User: The target is the VapC9 PIN-like domain-containing protein, from Archaea.

Target sequence: MNVVLDANALMMPFEYRLNLDLEIKRVLGNVNILVPSCILGELERLSRKRWEAKAALQLAKKYEMIEVEKLGDNGVLEAAKKLNAYVVTNDRAFARILKKEGIKVISMKQNHLVIEND

Starting minibinder: QKKKKDKIILEDDGTVVFKFSDGSKLYLQSRSYEKLAEKLSEFLEKNGVSSSFFKKDGSKYLVYEIDEEKFEELLDEILEIFIDFYSSQ

Modelled complex:
Amino acid sequence: MNVVLDANALMMPFEYRLNLDLEIKRVLGNVNILVPSCILGELERLSRKRWEAKAALQLAKKYEMIEVEKLGDNGVLEAAKKLNAYVVTNDRAFARILKKEGIKVISMKQNHLVIEND
Amino acid sequence: QKKKKDKIILEDDGTVVFKFSDGSKLYLQSRSYEKLAEKLSEFLEKNGVSSSFFKKDGSKYLVYEIDEEKFEELLDEILEIFIDFYSSQ
């Protein structure tokens, strides 16, 4: 089972009192956590101006990367389809797009991750 | 010329808080906080950063004040230390 992180999911542990590894394990058990290549590029650009993005970039390097051709949200969607993966995101518009595409979504509520219903 | 100070706060619930002079904050949550606190404190003190204790509501916090330029110099290593203790496995 695979989980794909977007940029705001990688910033969650630094904006909230939340350990991302422990929460993913709590909701899904043992899974492979992957970061799309486009997200590493996004975090690198954001890290020039935002502390949480600089920290998120460092965190992202501990996870396996998946190469994708598309950028941004489309790159995350590409990765999720290739891996048949859950996606962790707090972006409500993106979560709606993911659900429409049949992708399972995990989001944060009250500093805990939850699997969203369709 | 006064230098702006950042704070690194070691909370006893396993959270490390970076409080920047611009008011922004970062949280670093670890289940291995005793080991993290030892390594981080050792690193900071080796680099000339002094600590103090702050007590509030029955909790004791170890606080490091560090000038902004020094914190930027050390941040990559500080984050590397934290990430080593990030996973519970």
């Amino acid at each position: 089972m695979n989980v794909v992180l977007d940029a705001n999911a990688l910033m969650m542990p630094f904006e909230y009192r939340l350990n991302l590894d422990l929460e993913i394990k709590r909701v899904l058990g043992n899974v492979n956590i992957l970061v799309p290549s486009c997200i590493l590029g996004e975090l690198e650009r954001l890290s020039r101006k935002r502390w949480e993005a600089k920290a998120a970039l460092q965190l992202a390097k501990k996870y396996e990367m998946i190469e994708v051709e598309k950028l941004g949200d489309n790159g995350v969607l590409e990765a999720a389809k290739k891996l048949n993966a859950y996606v962790v995101t707090n972006d409500r518009a993106f979560a709606r797009i993911l659900k429409k595409e049949g992708i399972k979504v995990i989001s944060m509520k009250q500093n805990h991750l939850v699997i969203e219903n369709d | 010329q006064k230098k702006k100070k950042d704070k690194i706060i070691l909370e006893d619930d396993g959270t490390v808080v970076f409080k920047f002079s611009d008011g922004s904050k970062l949280y670093l949550q670890s289940r291995s906080y005793e080991k993290l606190a030892e390594k981080l404190s050792e690193f900071l003190e080796k680099n000339g950063v002094s600590s103090s204790f702050f007590k509030k509501d029955g909790s004791k916090y170890l606080v490091y004040e560090i000038d902004e330029e020094k914190f930027e110099e050390l941040l990559d290593e500080i984050l590397e230390i934290f990430i080593d203790f990030y996973s519970s496995q």

Every structure here is computed, and every verdict on binding comes from a prediction of the interface, not from a measurement.

For the first trial, true or false: with I83S, the binder no longer binds as well as its parent, the starting design.

Reply: True, it is predicted to bind less well. Ile83, on the binder's second helix, rests against the target's Leu59 and Lys62. Serine is small and polar, so it probably cannot cover the leucine or the lysine's greasy stem. The variant has no reliable modelled placement, and the parent stays.

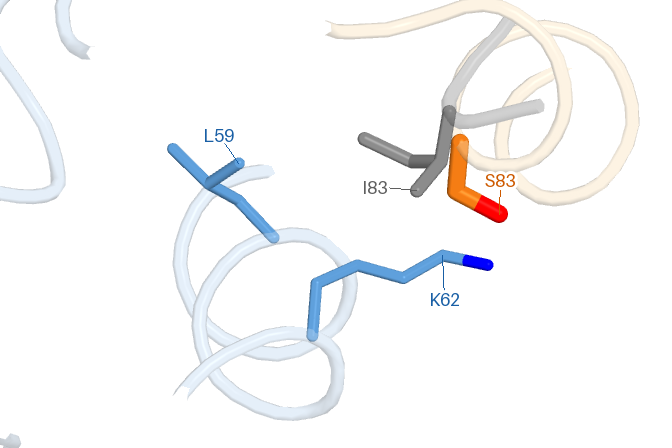
I83S beside target Leu59 and Lys62, with the old side chain gray, the new one orange and target residues blue. These views use one predicted model apiece and draw its polar contacts as dashes; the discussion ignores those that don't recur across predictions.

User: How would F20L with D22L change the binder's engagement with the target?

Reply: The pair weakens predicted engagement and is dropped. Binder Phe20, on the second strand, lies against target Trp51, while loop residue Asp22 has no lasting contact. The variant's docking is uncertain. Losing an aromatic partner for the tryptophan could explain that, but so could making a charged loop position greasy.

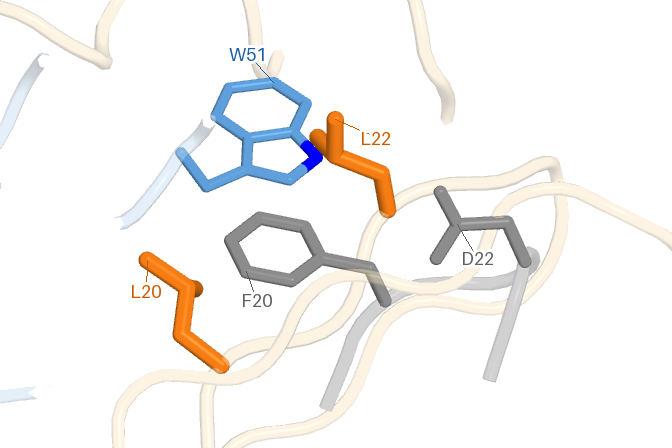
F20L and D22L near target Trp51, with the variant laid onto the parent's pose.

User: Good or bad for binding: S24M with Y86V?

Reply: Bad, the prediction says, so neither is kept. Binder Ser24, on the third strand, only grazes target Trp51. Tyr86, just past the second helix, touches the target's Pro13, Asn19 and Leu59 and hydrogen-bonds to its Leu20 backbone. Valine lacks both the reach and the hydroxyl, which may be why no dependable complex emerges, though Met24 could contribute.

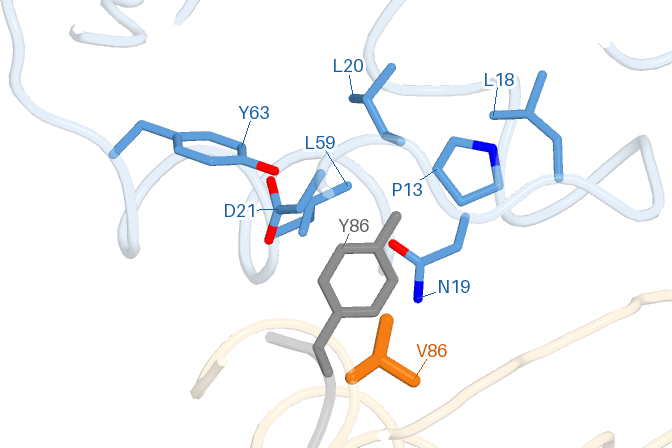
Y86V amid target Pro13, Leu18, Asn19, Leu20, Asp21, Leu59 and Tyr63.

User: Is binding diminished in the F18I variant?

Reply: No, predicted binding is enhanced, and this becomes the parent. Neither side chain at position 18, on the binder's second strand, keeps in touch with the target, and binder Glu72 actually loses its contact with target Trp51. The contacts don't explain the gain. Isoleucine favors strands, so it may suit the binder's own fold.

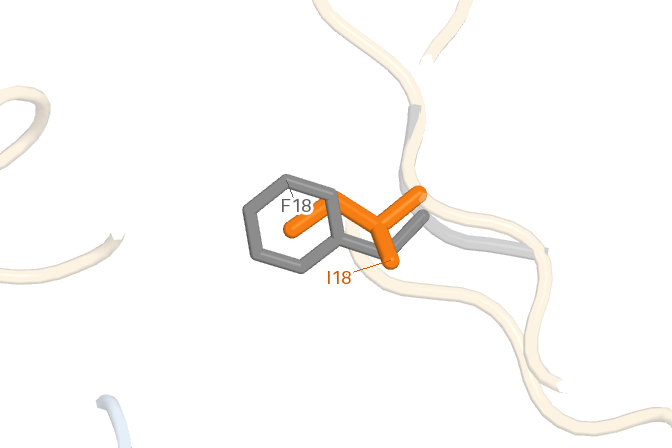
F18I, with no target residue close enough to draw.

User: True or false: with E42K and S51G, the binder no longer binds as well as the parent.

Reply: False, it is expected to bind about as well, and the parent stands. Binder position 42, on the first helix, and position 51, on the fourth strand, make no sustained target contact before or after. That probably explains why a charge reversal and a lost side chain pass unnoticed.

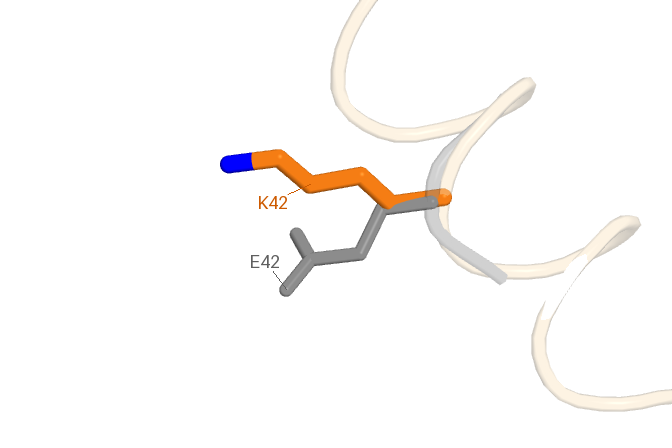
E42K, with no target residue near enough to show.

User: How would F20N, L26F and Y86Q together affect engagement?

Reply: They greatly weaken predicted engagement and are discarded. In the parent, binder Phe20 and third-strand Leu26 both lean on target Trp51, with Leu26 also meeting Glu52. Binder Tyr86 touches target Pro13, Asn19, Leu20, Asp21 and Leu59. The variant finds no trustworthy position. Polar amides replace the rings at 20 and 86, and phenylalanine may crowd position 26, but the blame cannot be divided.

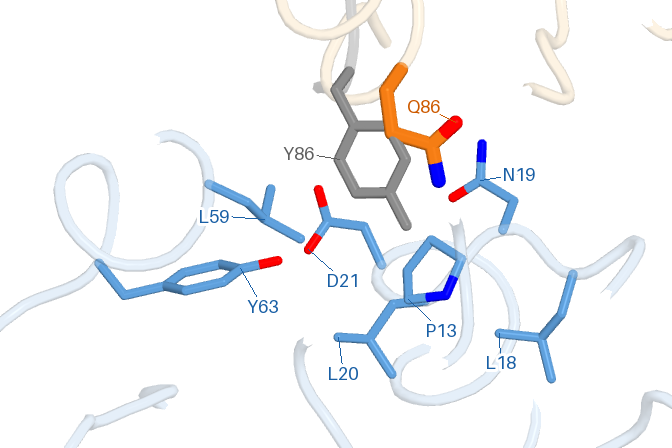
Y86Q among target Pro13, Leu18, Asn19, Leu20, Asp21, Leu59 and Tyr63.

User: Good or bad for binding: D13E, L79T and Y86T?

Reply: Very bad in the prediction, and the parent is retained. Binder Asp13, in a loop, forms a salt bridge with target Arg17, and Leu79, on the second helix, sits against target Ala55 and Gln58. Glutamate keeps the charge but lengthens the side chain. Threonine offers less nonpolar surface at 79 and is probably too short at 86 to reach the target's Leu20 backbone. With the variant's placement unresolved, any of these could matter.

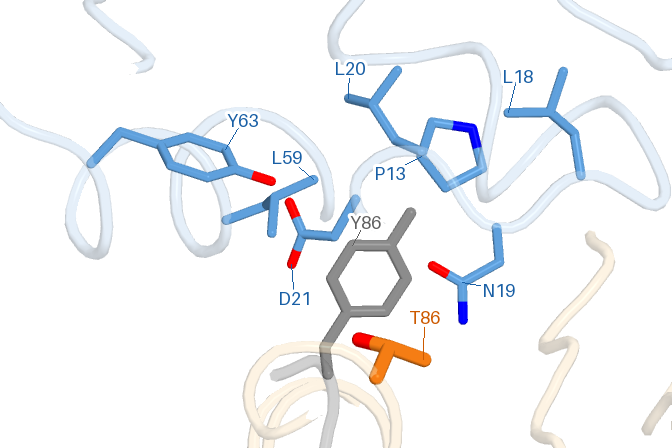
Y86T facing target Pro13, Leu18, Asn19, Leu20, Asp21, Leu59 and Tyr63.

User: Is binding diminished with Y27F, R31A and F54V?

Reply: No, it is predicted to be greatly enhanced, and all three carry forward. Like the tyrosine, binder Phe27 on the third strand makes a backbone-to-backbone hydrogen bond with target Phe14 and lies along Phe14, Glu15, Tyr16 and Arg17, so the hydroxyl seems dispensable. Loop residue Ala31 touches target Leu22 as arginine did, and position 54, on the fourth strand, stays out of the interface.

Elsewhere, binder Tyr86 gains a backbone hydrogen bond to target Asn19, and Ser87 gains a hydrogen bond to target Lys62. Binder Gln29 and Tyr86 lose touch with target Arg17 and Pro13 respectively, and binder Asp84 loses a salt bridge with Lys62. The binder may be settling differently, but no single change can be credited.

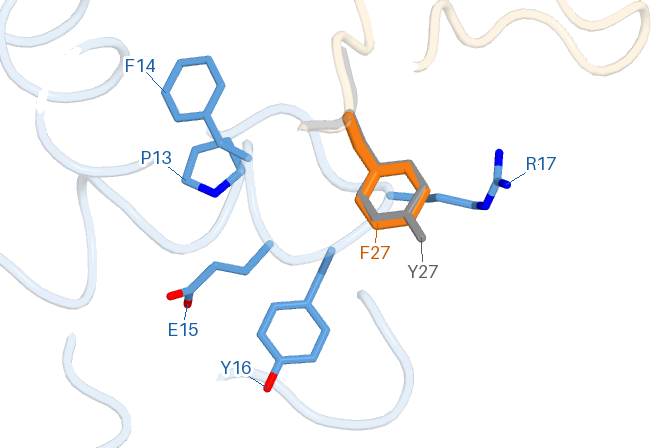
Y27F alongside target Pro13, Phe14, Glu15, Tyr16 and Arg17.

User: True or false: with L26E, the binder no longer binds as well as this parent.

Reply: True, its predicted binding is far poorer, and the change is rejected. Binder Leu26 nestles against target Trp51 and Glu52, whereas the variant cannot be placed with any certainty. Glutamate would put a negative charge against an aromatic ring and beside another acid, so lost hydrophobic contact and repulsion are both plausible causes.

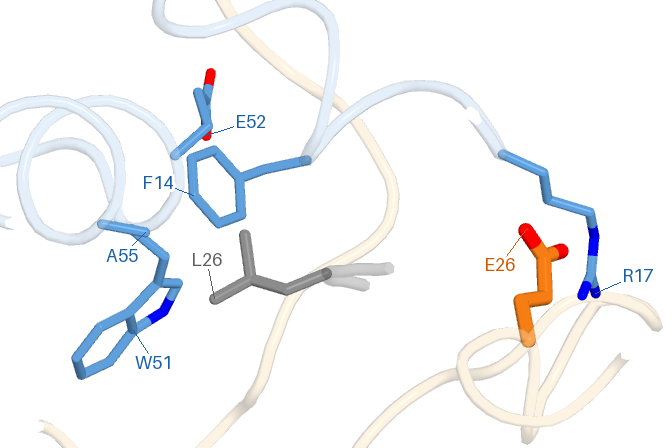
L26E near target Phe14, Arg17, Trp51, Glu52 and Ala55, with the variant laid onto the parent's pose.

User: How would Q29M with E73K alter engagement?

Reply: They leave predicted engagement about the same and are not adopted. Binder Gln29, in the loop after the third strand, touches target Leu18 and hydrogen-bonds through its backbone to Asn19. Methionine preserves both and adds contact with target Arg17, to no evident benefit. Position 73, on the binder's second helix, has no regular target partner with either charge.

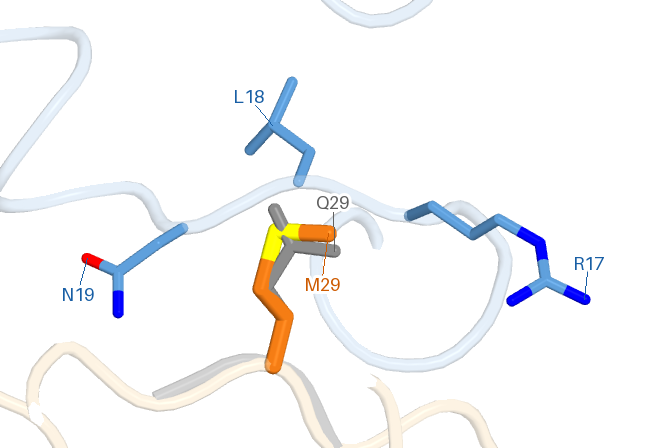
Q29M next to target Arg17, Leu18 and Asn19.

User: Good or bad for binding: L36F with L75I?

Reply: Good, by prediction, and this is the new parent. Binder Leu75, on the second helix, touches target Trp51 and Lys54, while isoleucine keeps only Trp51. Position 36, on the first helix, stays off the interface. Meanwhile, binder Phe71 gains contact with Trp51, and Leu26 with target Phe14. A closer fit around these aromatic rings may account for the gain, though neither change is tested alone.

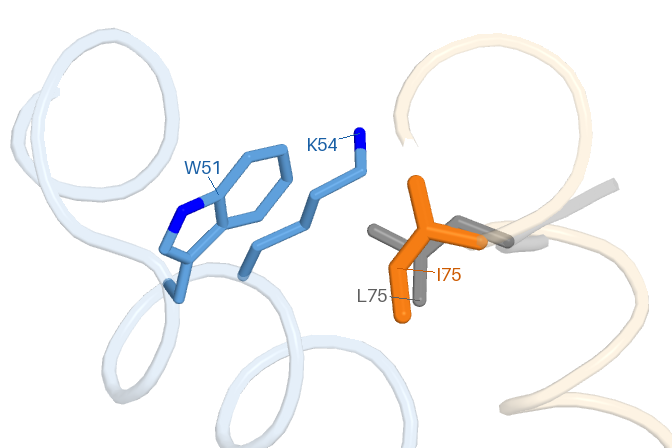
L75I beside target Trp51 and Lys54.

User: Is binding diminished with Q29M and A37S?

Reply: No, modelled binding is essentially undiminished, but no better, so the parent holds. Binder Met29 retains glutamine's contact with target Leu18 and backbone bond to Asn19, and now also lies against Arg17 and Asn19. Position 37, on the binder's first helix, engages the target as neither alanine nor serine.

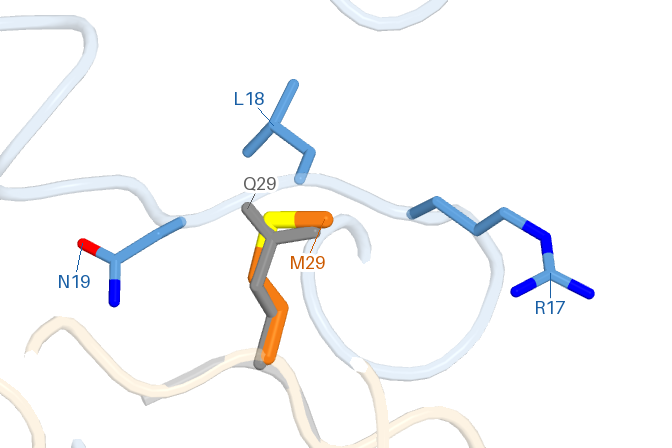
Q29M with target Arg17, Leu18 and Asn19.

User: True or false: with S30A, the binder no longer binds as well as the parent.

Reply: False, it binds about as well in the prediction, and the parent remains. Serine and alanine at this binder loop position both just brush target Asn19, suggesting that the hydroxyl contributes little.

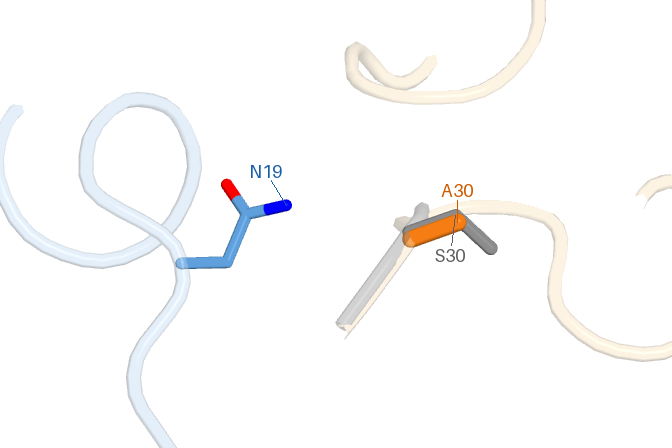
S30A near target Asn19.

User: How would A37S alone change engagement?

Reply: It leaves computed engagement much as it is, so it is not kept. Binder residue 37 again has no persistent target contact either way, and the first helix appears to tolerate a small polar group here.

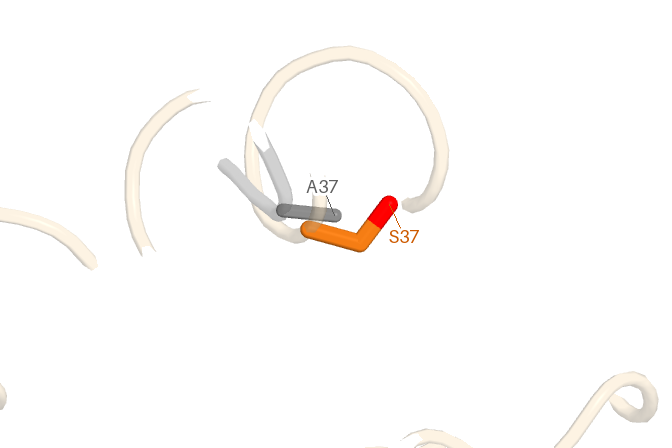
A37S, with no target residue close enough to appear.

User: Good or bad for binding: S30A with E77R?

Reply: Neither, as predicted, and the parent is unchanged. Binder Ala30 skims target Asn19 as serine does. Position 77 belongs to the second helix but has no stable target partner as glutamate or arginine, which probably makes its charge unimportant.

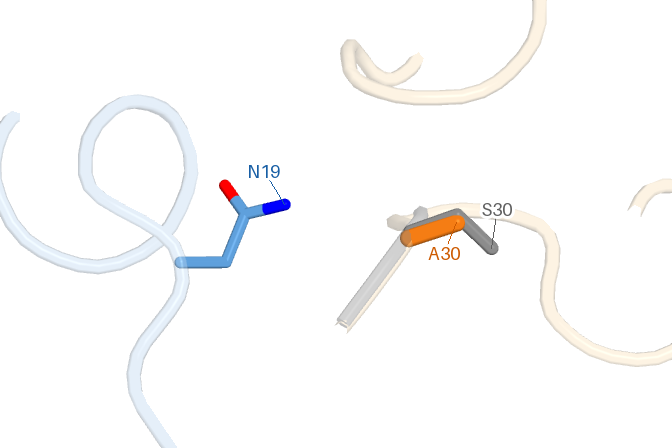
S30A beside target Asn19.

User: Is binding diminished with Q29M and D84E?

Reply: No, expected binding stays about level, and the parent is kept. Binder Met29 again adds contact with target Arg17 and Asn19 while retaining the existing interactions. On the second helix, binder Asp84 no longer bridges to target Lys62 in this parent, and the longer glutamate does not restore that link.

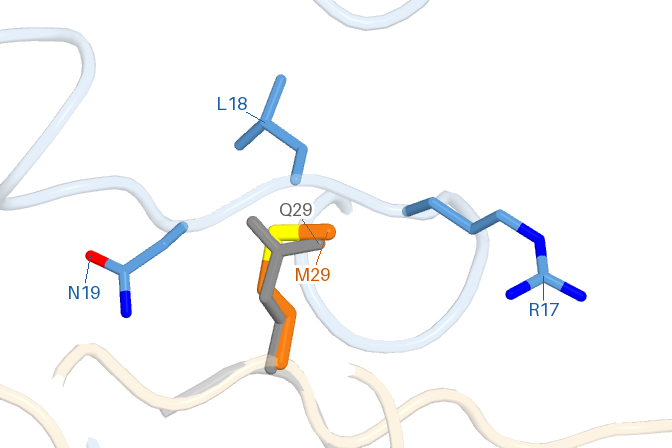
Q29M against target Arg17, Leu18 and Asn19.

User: True or false: with K2N, Q29M and S30A, the binder no longer binds as well as the parent.

Reply: False, predicted binding is about equal, and none is carried forward. Binder position 2, near the chain's start, is uninvolved before and after. Met29 spreads across target Arg17, Leu18 and Asn19, while Ala30 stays at the fringe of Asn19. Combining these loop changes reveals no hidden benefit.

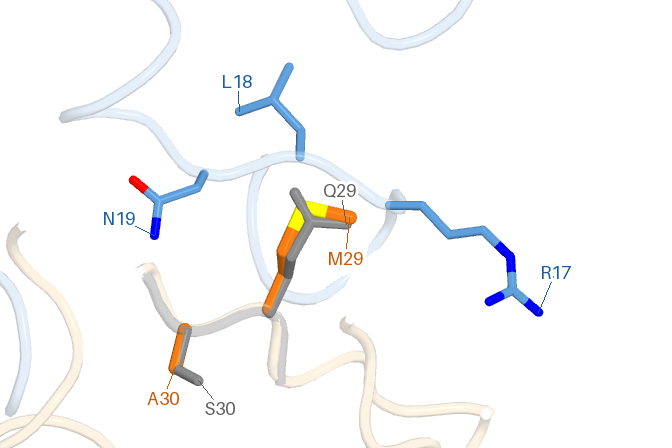
Q29M and S30A by target Arg17, Leu18 and Asn19.

User: How would Q29M by itself change engagement?

Reply: It leaves predicted engagement roughly unchanged, so the parent stays. Binder Met29 touches more of the target's Arg17 to Asn19 loop than glutamine does, yet both make the same backbone hydrogen bond to Asn19. That bond may be what matters here, and extra contact need not mean a better design.

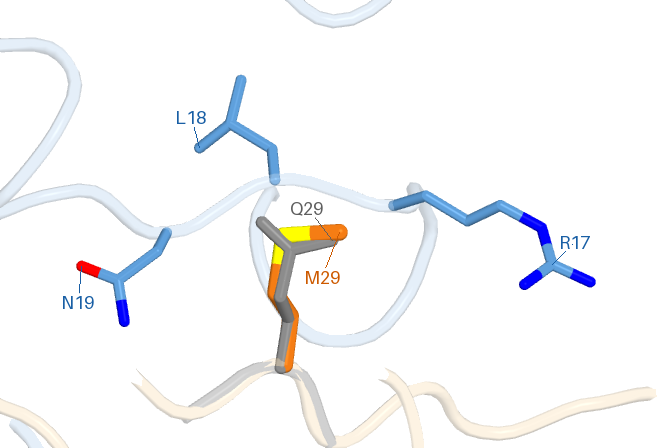
Q29M alone, beside target Arg17, Leu18 and Asn19.

User: Which design is best overall?

Reply: The one carrying F18I, Y27F, R31A, L36F, F54V and L75I. It is predicted to bind far better than the starting design, with a confidently modelled interface.

Its sequence is: QKKKKDKIILEDDGTVVIKFSDGSKLFLQSASYEKFAEKLSEFLEKNGVSSSFVKKDGSKYLVYEIDEEKFEELIDEILEIFIDFYSSQ

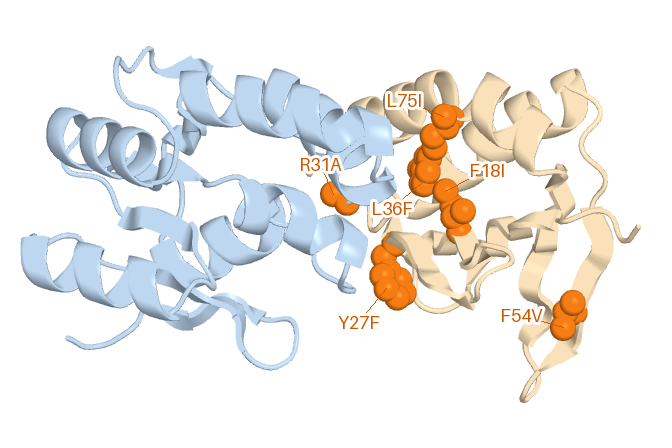
The final complex, with the target pale blue, the binder pale orange and side chains that differ from the start as orange spheres.

User: What does this target want from a binder?

Reply: The predictions favor nonpolar cover for the target's Phe14 and Trp51 and for its helix face around Ala55 and Leu59. Binder Phe20, Leu26, Phe71 and Ile75 gather around Trp51, Leu26, Leu28 and Phe82 meet Phe14, and Leu79 and Ile83 follow the helix. The clearest evidence is at 26 and 83, where an acid and a small polar residue, respectively, are each enough to weaken predicted binding.

Along the target's Phe14 to Leu20 stretch, the favored design makes backbone hydrogen bonds from positions 27 and 29, with an aromatic ring at 27 and either glutamine or methionine at 29. Tyr86 supplies a ring and a hydrogen bond to the target's Leu20 backbone. Every variant replacing Tyr86 or Phe20 fares worse, though always alongside other changes. Around the edges, binder Glu11 and Asp13 pair with target Arg17, Asp76 pairs with Lys54, and Ser87 hydrogen-bonds to Asp21 and Lys62, although none is tested in isolation.

Positions off the interface deserve attention too, since isoleucine at 18 improves the prediction without touching the target, while the charge swaps tried at 42, 73 and 77 show little effect. Above all, the predictions favor keeping the nonpolar contacts intact and avoiding charged or small polar side chains in their place.